# Side-chain replacements in a minibinder against a CHCC-type zinc finger protein

The starting design was a 70-residue minibinder of strands and helices that took up no well-defined position on its target, a zinc finger CHCC-type domain-containing protein. All structures and outcomes here were computed, not measured, so each binding label is a prediction.

Target: MADHNVPYFQNDLGYKVIEIGVKEFMCVGATKPFDHPHIFIDMGAAEEKICPYCSTLYRYNHLLPRDQTNPAGCRYYADGLL

Starting design: GRVVNITAIERNGNFYVIIREEDGSVLRFFARRDENPREARRFLRRILREYPDYISEEVREAIERFIRLL

This is the structural model for those sequences.
């Protein structure tokens, strides 16, 4: 199981593309109560992947830190961490 | 990417559908009975409808069983 210690991302604002600094992550879609079932995505050798539930295109950008997104603000922090 | 294989794992009341694609990427969909059951049911039915050729009979039966429990 690779979903421990991976960053979680949300797309509350409905961006078509979100750049992220990791290739393994969780997509939650939106913050509660509008989240979809959580999905773990591992891009493998690919540089981008589309979440099959919310259609967000996640694009890997090796220059981004693990805790940042572009556009900014798309990290999702579980309860008790924020 | 092109889907190659779909498997299912049930663990501790959680249901995981694992979709492997030709480029080595992995999508793991996580469903819990007590969290978004309506959306989980819709997604699992969509998987059965859209990818019948990539799902073994054993996996299909597991997904159908889990849908009934939601």
């Amino acid at each position: 199981m690779a979903d421990h210690n991976v960053p979680y991302f949300q797309n509350d604002l409905g961006y078509k593309v979100i750049e992220i600094g990791v290739k393994e992550f969780m997509c939650v879609g939106a913050t509660k109560p509008f989240d979809h079932p959580h999905i773990f995505i591992d891009m493998g050798a690919a540089e981008e992947k589309i979440c099959p539930y919310c259609s967000t295109l996640y694009r890997y950008n090796h220059l981004l830190p693990r805790d940042q997104t572009n556009p900014a603000g798309c990290r999702y922090y579980a309860d008790g961490l924020l | 990417g092109r889907v190659v294989n779909i498997t299912a794992i049930e663990r501790n009341g959680n249901f995981y559908v694992i979709i492997r694609e030709e480029d080595g990427s992995v999508l793991r969909f996580f469903a819990r009975r007590d969290e978004n059951p309506r959306e989980a049911r819709r997604f699992l039915r969509r998987i059965l409808r859209e990818y019948p050729d990539y799902i073994s009979e054993e996996v299909r039966e597991a997904i159908e069983r889990f849908i009934r429990l939601l």

Each mutant was compared with the parent sequence, the best design up to that point.

## 1. F29N and E39I

In a word, the predicted effect of F29N with E39I was neutral. Exchanging an aromatic ring for an amide in strand 3, and an acid for a hydrophobic group in helix 1, left the binder without a reliable placement. Neither replacement was kept.

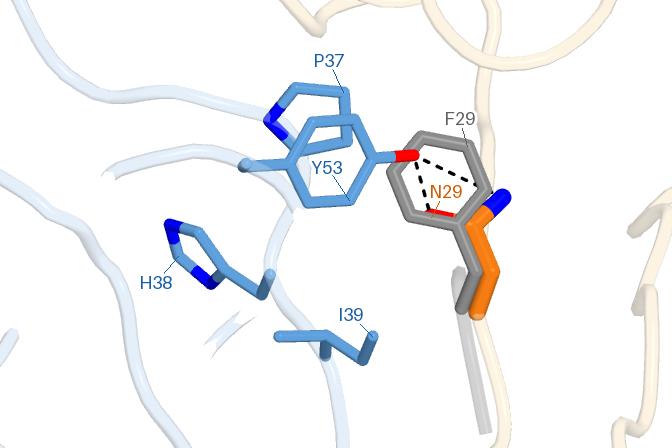
F29N near target Pro37, His38, Ile39 and Tyr53, with the old side chain gray, the new one orange and target residues blue. In every panel, a dashed line is a polar contact in that particular model; only those that persist from model to model count as bonds in the text.

## 2. L27M and R28V

L27M with R28V was annotated as affinity-enhancing in the model and became the parent sequence. Strand 3 now docked: Met27 lay against target Ile39, Ile41 and Pro52, while Val28 packed on target Phe40 and hydrogen-bonded to it backbone to backbone. Flexible methionine plausibly suited this hydrophobic patch, although the replacements were not tested separately.

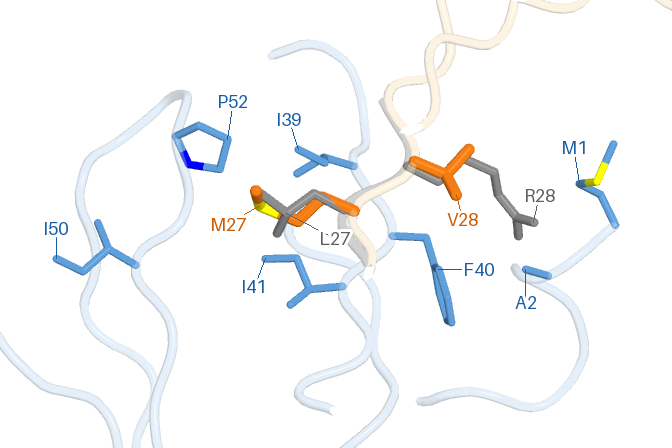
L27M and R28V with target Ile39, Phe40, Ile41 and Pro52.

## 3. M27I and V28R

M27I with V28R: essentially no change in predicted binding. The shorter, branched Ile27 touched only target Pro52, while Arg28 preserved both the backbone bond and the packing with target Phe40. That pairing evidently did not require valine. The parent sequence stood.

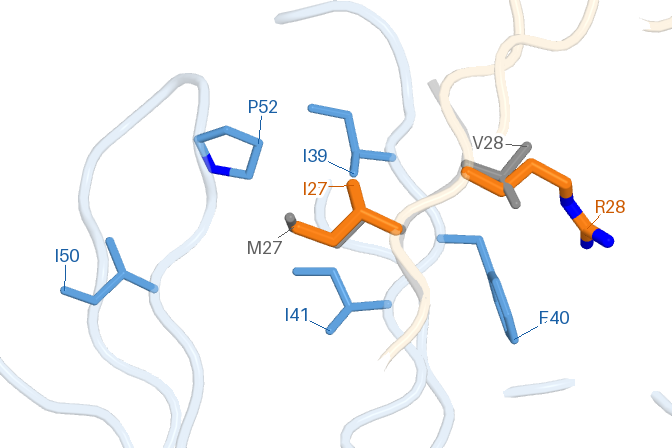
M27I and V28R with target Ile39, Phe40, Ile41 and Pro52.

## 4. S25E and F30D

The prediction for S25E with F30D was much worse, and the mutant was discarded. In strand 3, Ser25 had touched target Met43 and hydrogen-bonded to target Lys49. Phe30 had packed on target Met26 and Ile39 and made a backbone bond to target His38. With acids at both positions, no dependable pose remained, perhaps because burying charge against nonpolar groups is costly.

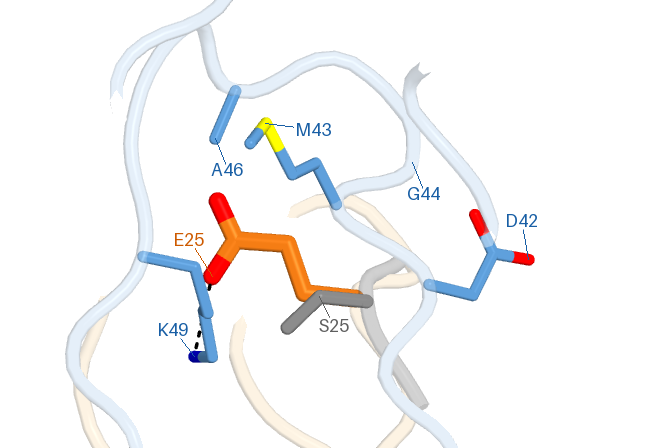
S25E near target Asp42, Met43 and Lys49.

## 5. V28R and N36H

The computed annotation for V28R with N36H was affinity-enhancing, and both were retained. Arg28 this time formed a salt bridge with target Asp3. In a binder loop, Asn36 had bonded to the backbone of target Asp35 and touched target Pro37; the histidine also bonded to Asp35, but packed more broadly, across target Asp35, His36 and Pro37. Binder Asp23 gained a backbone bond to target Ala45, while Phe30 lost its own to target His38.

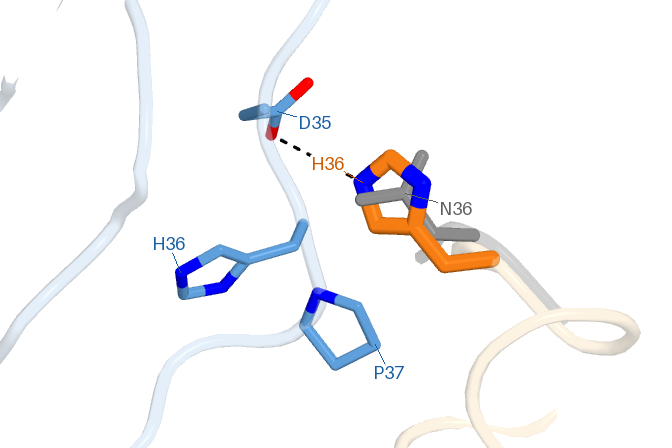
N36H with target Asp35, His36 and Pro37.

## 6. E22D and E39A

E22D with E39A: a better predicted binder, and the next parent sequence. Loop position 22 made no lasting contact with either acid. In helix 1, Glu39 had touched target Pro37, and Ala39 added target Tyr53, while Arg28 gained packing on target Met1. Removing a charge beside these rings may have helped.

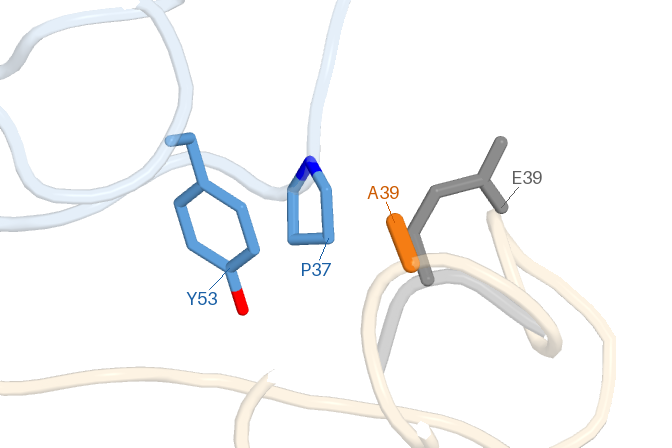
E39A with target Pro37 and Tyr53.

## 7. F29L and A40P

F29L with A40P was, in a word, worse by prediction, and was dropped. Phe29 had rested on target Pro37 and Tyr53; leucine traded Pro37 for target Ile39. Pro40 packed on Pro37 and Tyr53, which alanine had only grazed, but binder His36 lost its hold on target Asp35. Proline may have distorted the beginning of helix 1.

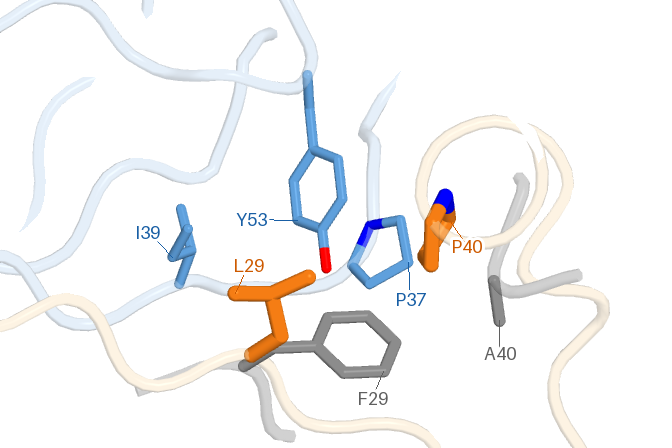
F29L and A40P with target Pro37, Ile39 and Tyr53.

## 8. D23I and F29N

D23I with F29N was classed as affinity-reducing in the model and was not kept. Ile23 retained the backbone bond to target Ala45 and touched target Ala46, but gave up aspartate's salt bridge with target Lys49. Asn29 hydrogen-bonded to target Tyr53 but left target Pro37. Either loss could have outweighed the new contacts.

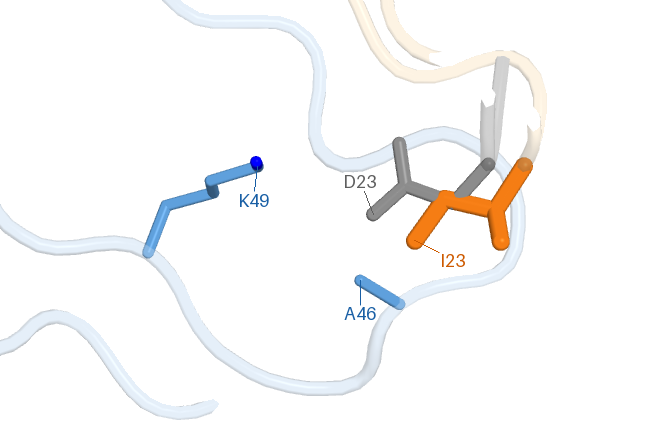
D23I with target Ala46 and Lys49.

## 9. D23W and F29Y

D23W with F29Y: a far worse predicted binder, also rejected. Trp23 gave up the salt bridge to target Lys49 without adding any packing. Tyr29 kept phenylalanine's contacts and added a hydrogen bond to target Tyr53. These changes did not readily explain so large a decline.

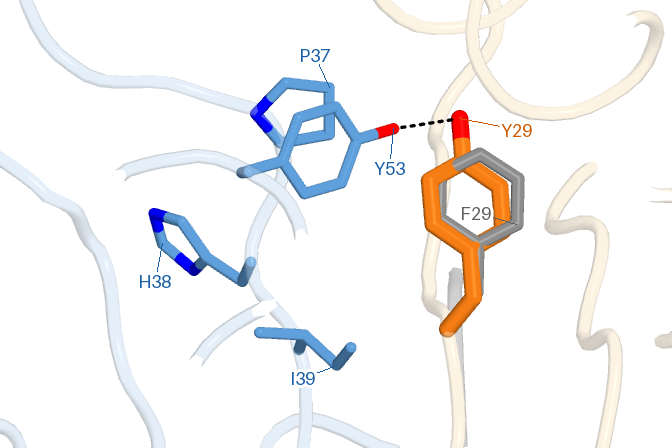
F29Y with target Pro37, Ile39 and Tyr53.

## 10. F30M and A39Q

The forecast for F30M with A39Q came down to one word, better, and both were carried forward. Met30, like the phenylalanine before it, only brushed target Pro37 and His38. Gln39 left target Tyr53 but hydrogen-bonded to the backbone of target Asp35 and packed on target His36 and Pro37. Its long, neutral amide seemed suited to this loop, although Arg28 lost contact with target Met1.

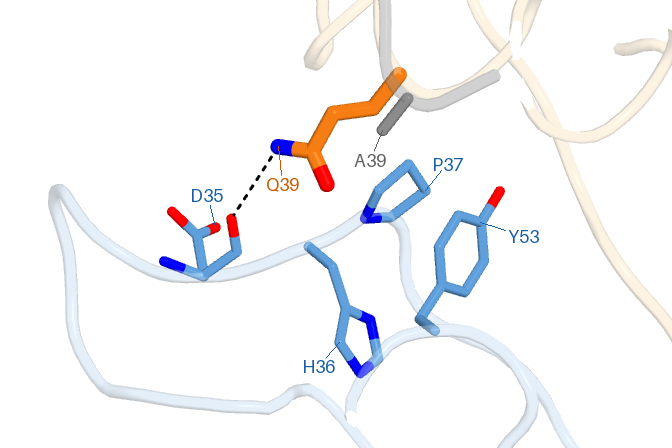
A39Q with target Asp35, His36, Pro37 and Tyr53.

## 11. F43L

F43L was annotated as affinity-enhancing by prediction and entered the parent sequence. In helix 1, leucine packed on target Pro52 and Tyr53, as phenylalanine had. Binder Phe29 gained target Ile39 and Pro52, while Ser25 lost its packing on target Lys49. The smaller side chain probably let the neighboring hydrophobic groups settle closer.

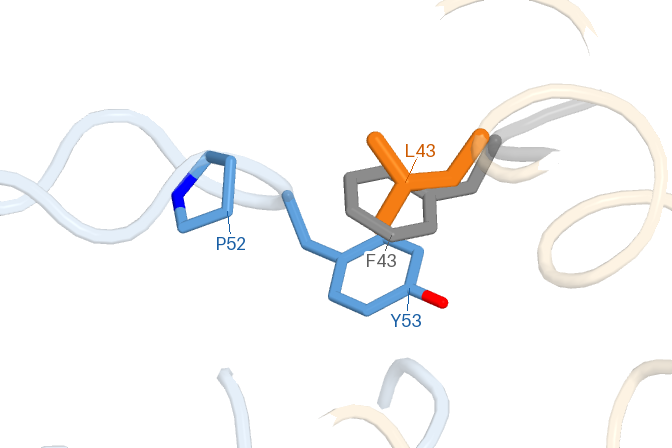
F43L with target Pro52 and Tyr53.

## 12. F15L and Q39A

F15L with Q39A: a worse binder in the model, and not retained. Position 15, in strand 2, had no persistent target contact either way. Ala39 touched only target Tyr53, forfeiting glutamine's bond and packing along the target loop. Binder Glu35 also came near the like-charged target Asp35, and Arg28 lost its salt bridge. The result was consistent with a useful role for Gln39.

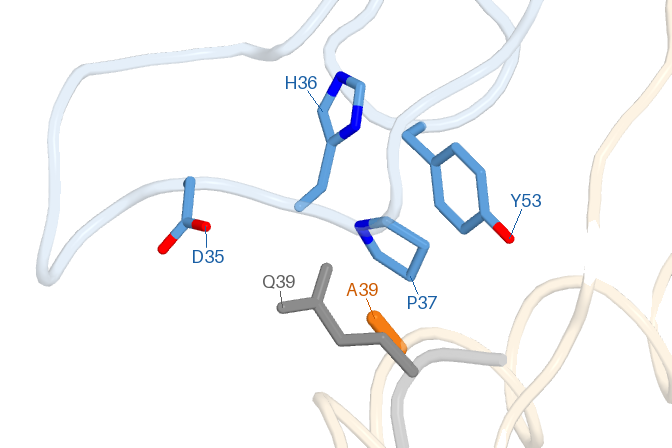
Q39A with target Asp35, His36, Pro37 and Tyr53.

## 13. E21P and L43V

Put briefly, E21P with L43V was predicted to be much worse, and was set aside. Proline in strand 2 removed the salt bridge from Glu21 to target Lys49, and nearby Asp23 lost its backbone bond to target Ala45. Val43 kept target Tyr53 but was apparently too short to reach target Pro52.

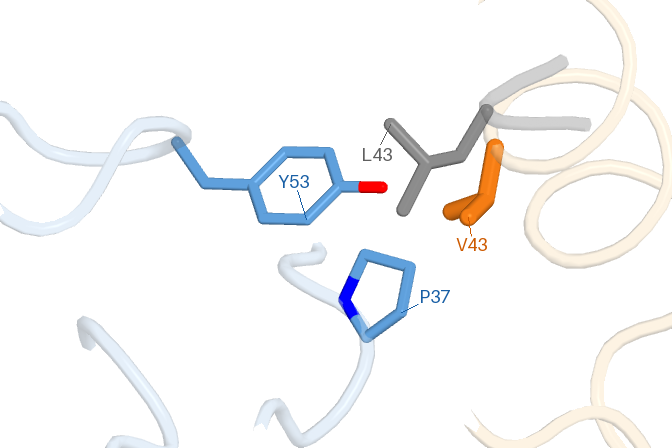
L43V near target Pro37 and Tyr53, with the old binder laid onto the new pose.

## 14. E21W and S25N

The modeled annotation for E21W with S25N was strongly affinity-reducing, so the parent sequence stayed. Glu21 and Ser25 had both engaged target Lys49, and the mutant could no longer be placed with confidence. Lost charge pairing, or crowding by the larger side chains, may have been responsible.

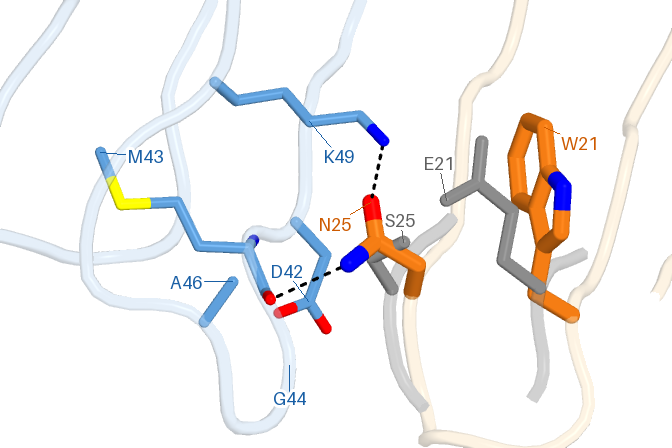
E21W and S25N near target Asp42, Met43 and Lys49.

## 15. R28W and H36Y

R28W with H36Y: a much poorer predicted binder, likewise abandoned. Trp28 maintained the pairing with target Phe40 and touched target Met1, but could not form arginine's salt bridge to target Asp3. Tyr36 reproduced histidine's contacts. The lost charge was a plausible contributor, though added bulk at either site may have mattered.

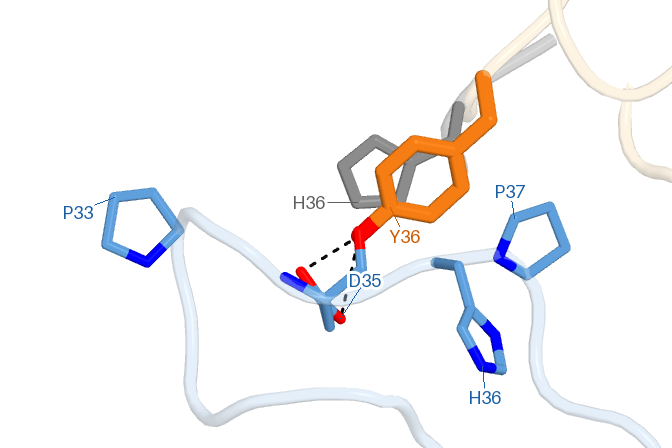
H36Y with target Asp35, His36 and Pro37.

## 16. V26M and Q39V

V26M with Q39V could be summed up as far worse in the prediction, and neither was adopted. In strand 3, Met26 kept valine's backbone bond to target Asp42 and added packing on target Phe40. Val39 touched only target Tyr53 and lacked an amide to bond with target Asp35. Valine's poor helix propensity may have compounded that loss.

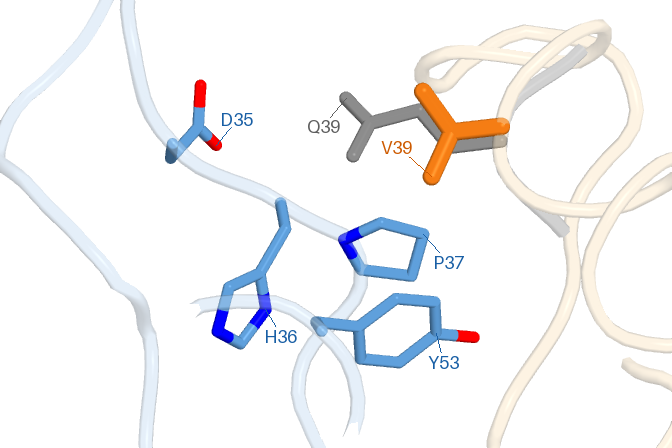
Q39V with target Asp35, His36, Pro37 and Tyr53.

## 17. S25G and A40N

S25G with A40N was labeled affinity-enhancing in the model, and both were kept. Gly25 gave up serine's bond to target Lys49 and only skimmed target Asp42, Met43 and Gly44. Asn40 hydrogen-bonded to target Tyr53, which alanine had scarcely touched. Binder Asp23, Val26 and Gln39 gained packing on target Ala45, Phe40 and Tyr53, respectively, although Asp23 lost its salt bridge and Met27 and Phe29 shed some packing. Glycine may have allowed the strand to reseat.

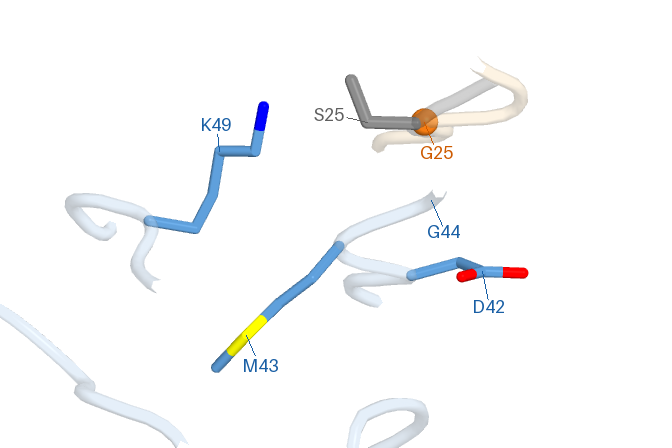
S25G with target Asp42, Met43, Gly44 and Lys49.

## What the predictions favored

Mutant 17 was the best design overall, with a confidently modeled interface and far better predicted binding than the start.

Final design: GRVVNITAIERNGNFYVIIREDDGGVMRFMARRDEHPRQNRRLLRRILREYPDYISEEVREAIERFIRLL

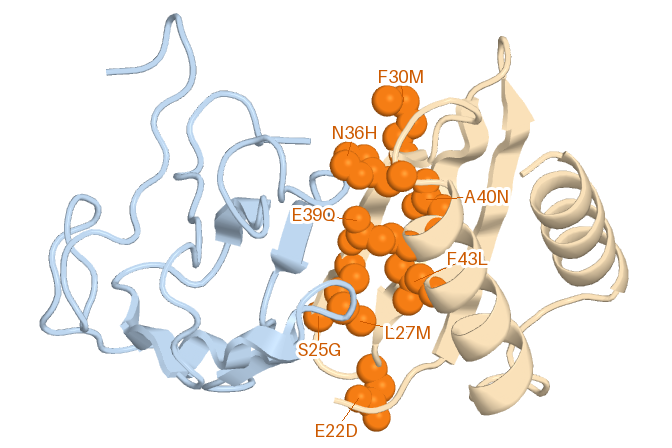
The final complex, with the target pale blue, the binder pale orange and side chains differing from the start as orange spheres.

The predictions favored a binder strand paired with the target's, through backbone bonds from Val26 and Arg28 to target Asp42 and Phe40, extended by a bond from loop residue Asp23 to target Ala45. Hydrophobic Met27, Phe29 and Leu43 covered target Ile39, Ile41, Pro52 and Tyr53, with leucine preferred over phenylalanine at 43. Complementary charges flanked this core: Glu21 for target Lys49 and Arg28 for target Asp3. Polar His36 and Gln39 met the target loop around Asp35, and Asn40 bonded to target Tyr53.

Mutants fared worse in the model when they enlarged position 25, placed an acid at 30, removed the charges at 21 or 28, shortened Gln39, put hydrophobic groups at 23, or introduced proline at 21 or 40. Because these replacements came in pairs, each individual caution remained an inference.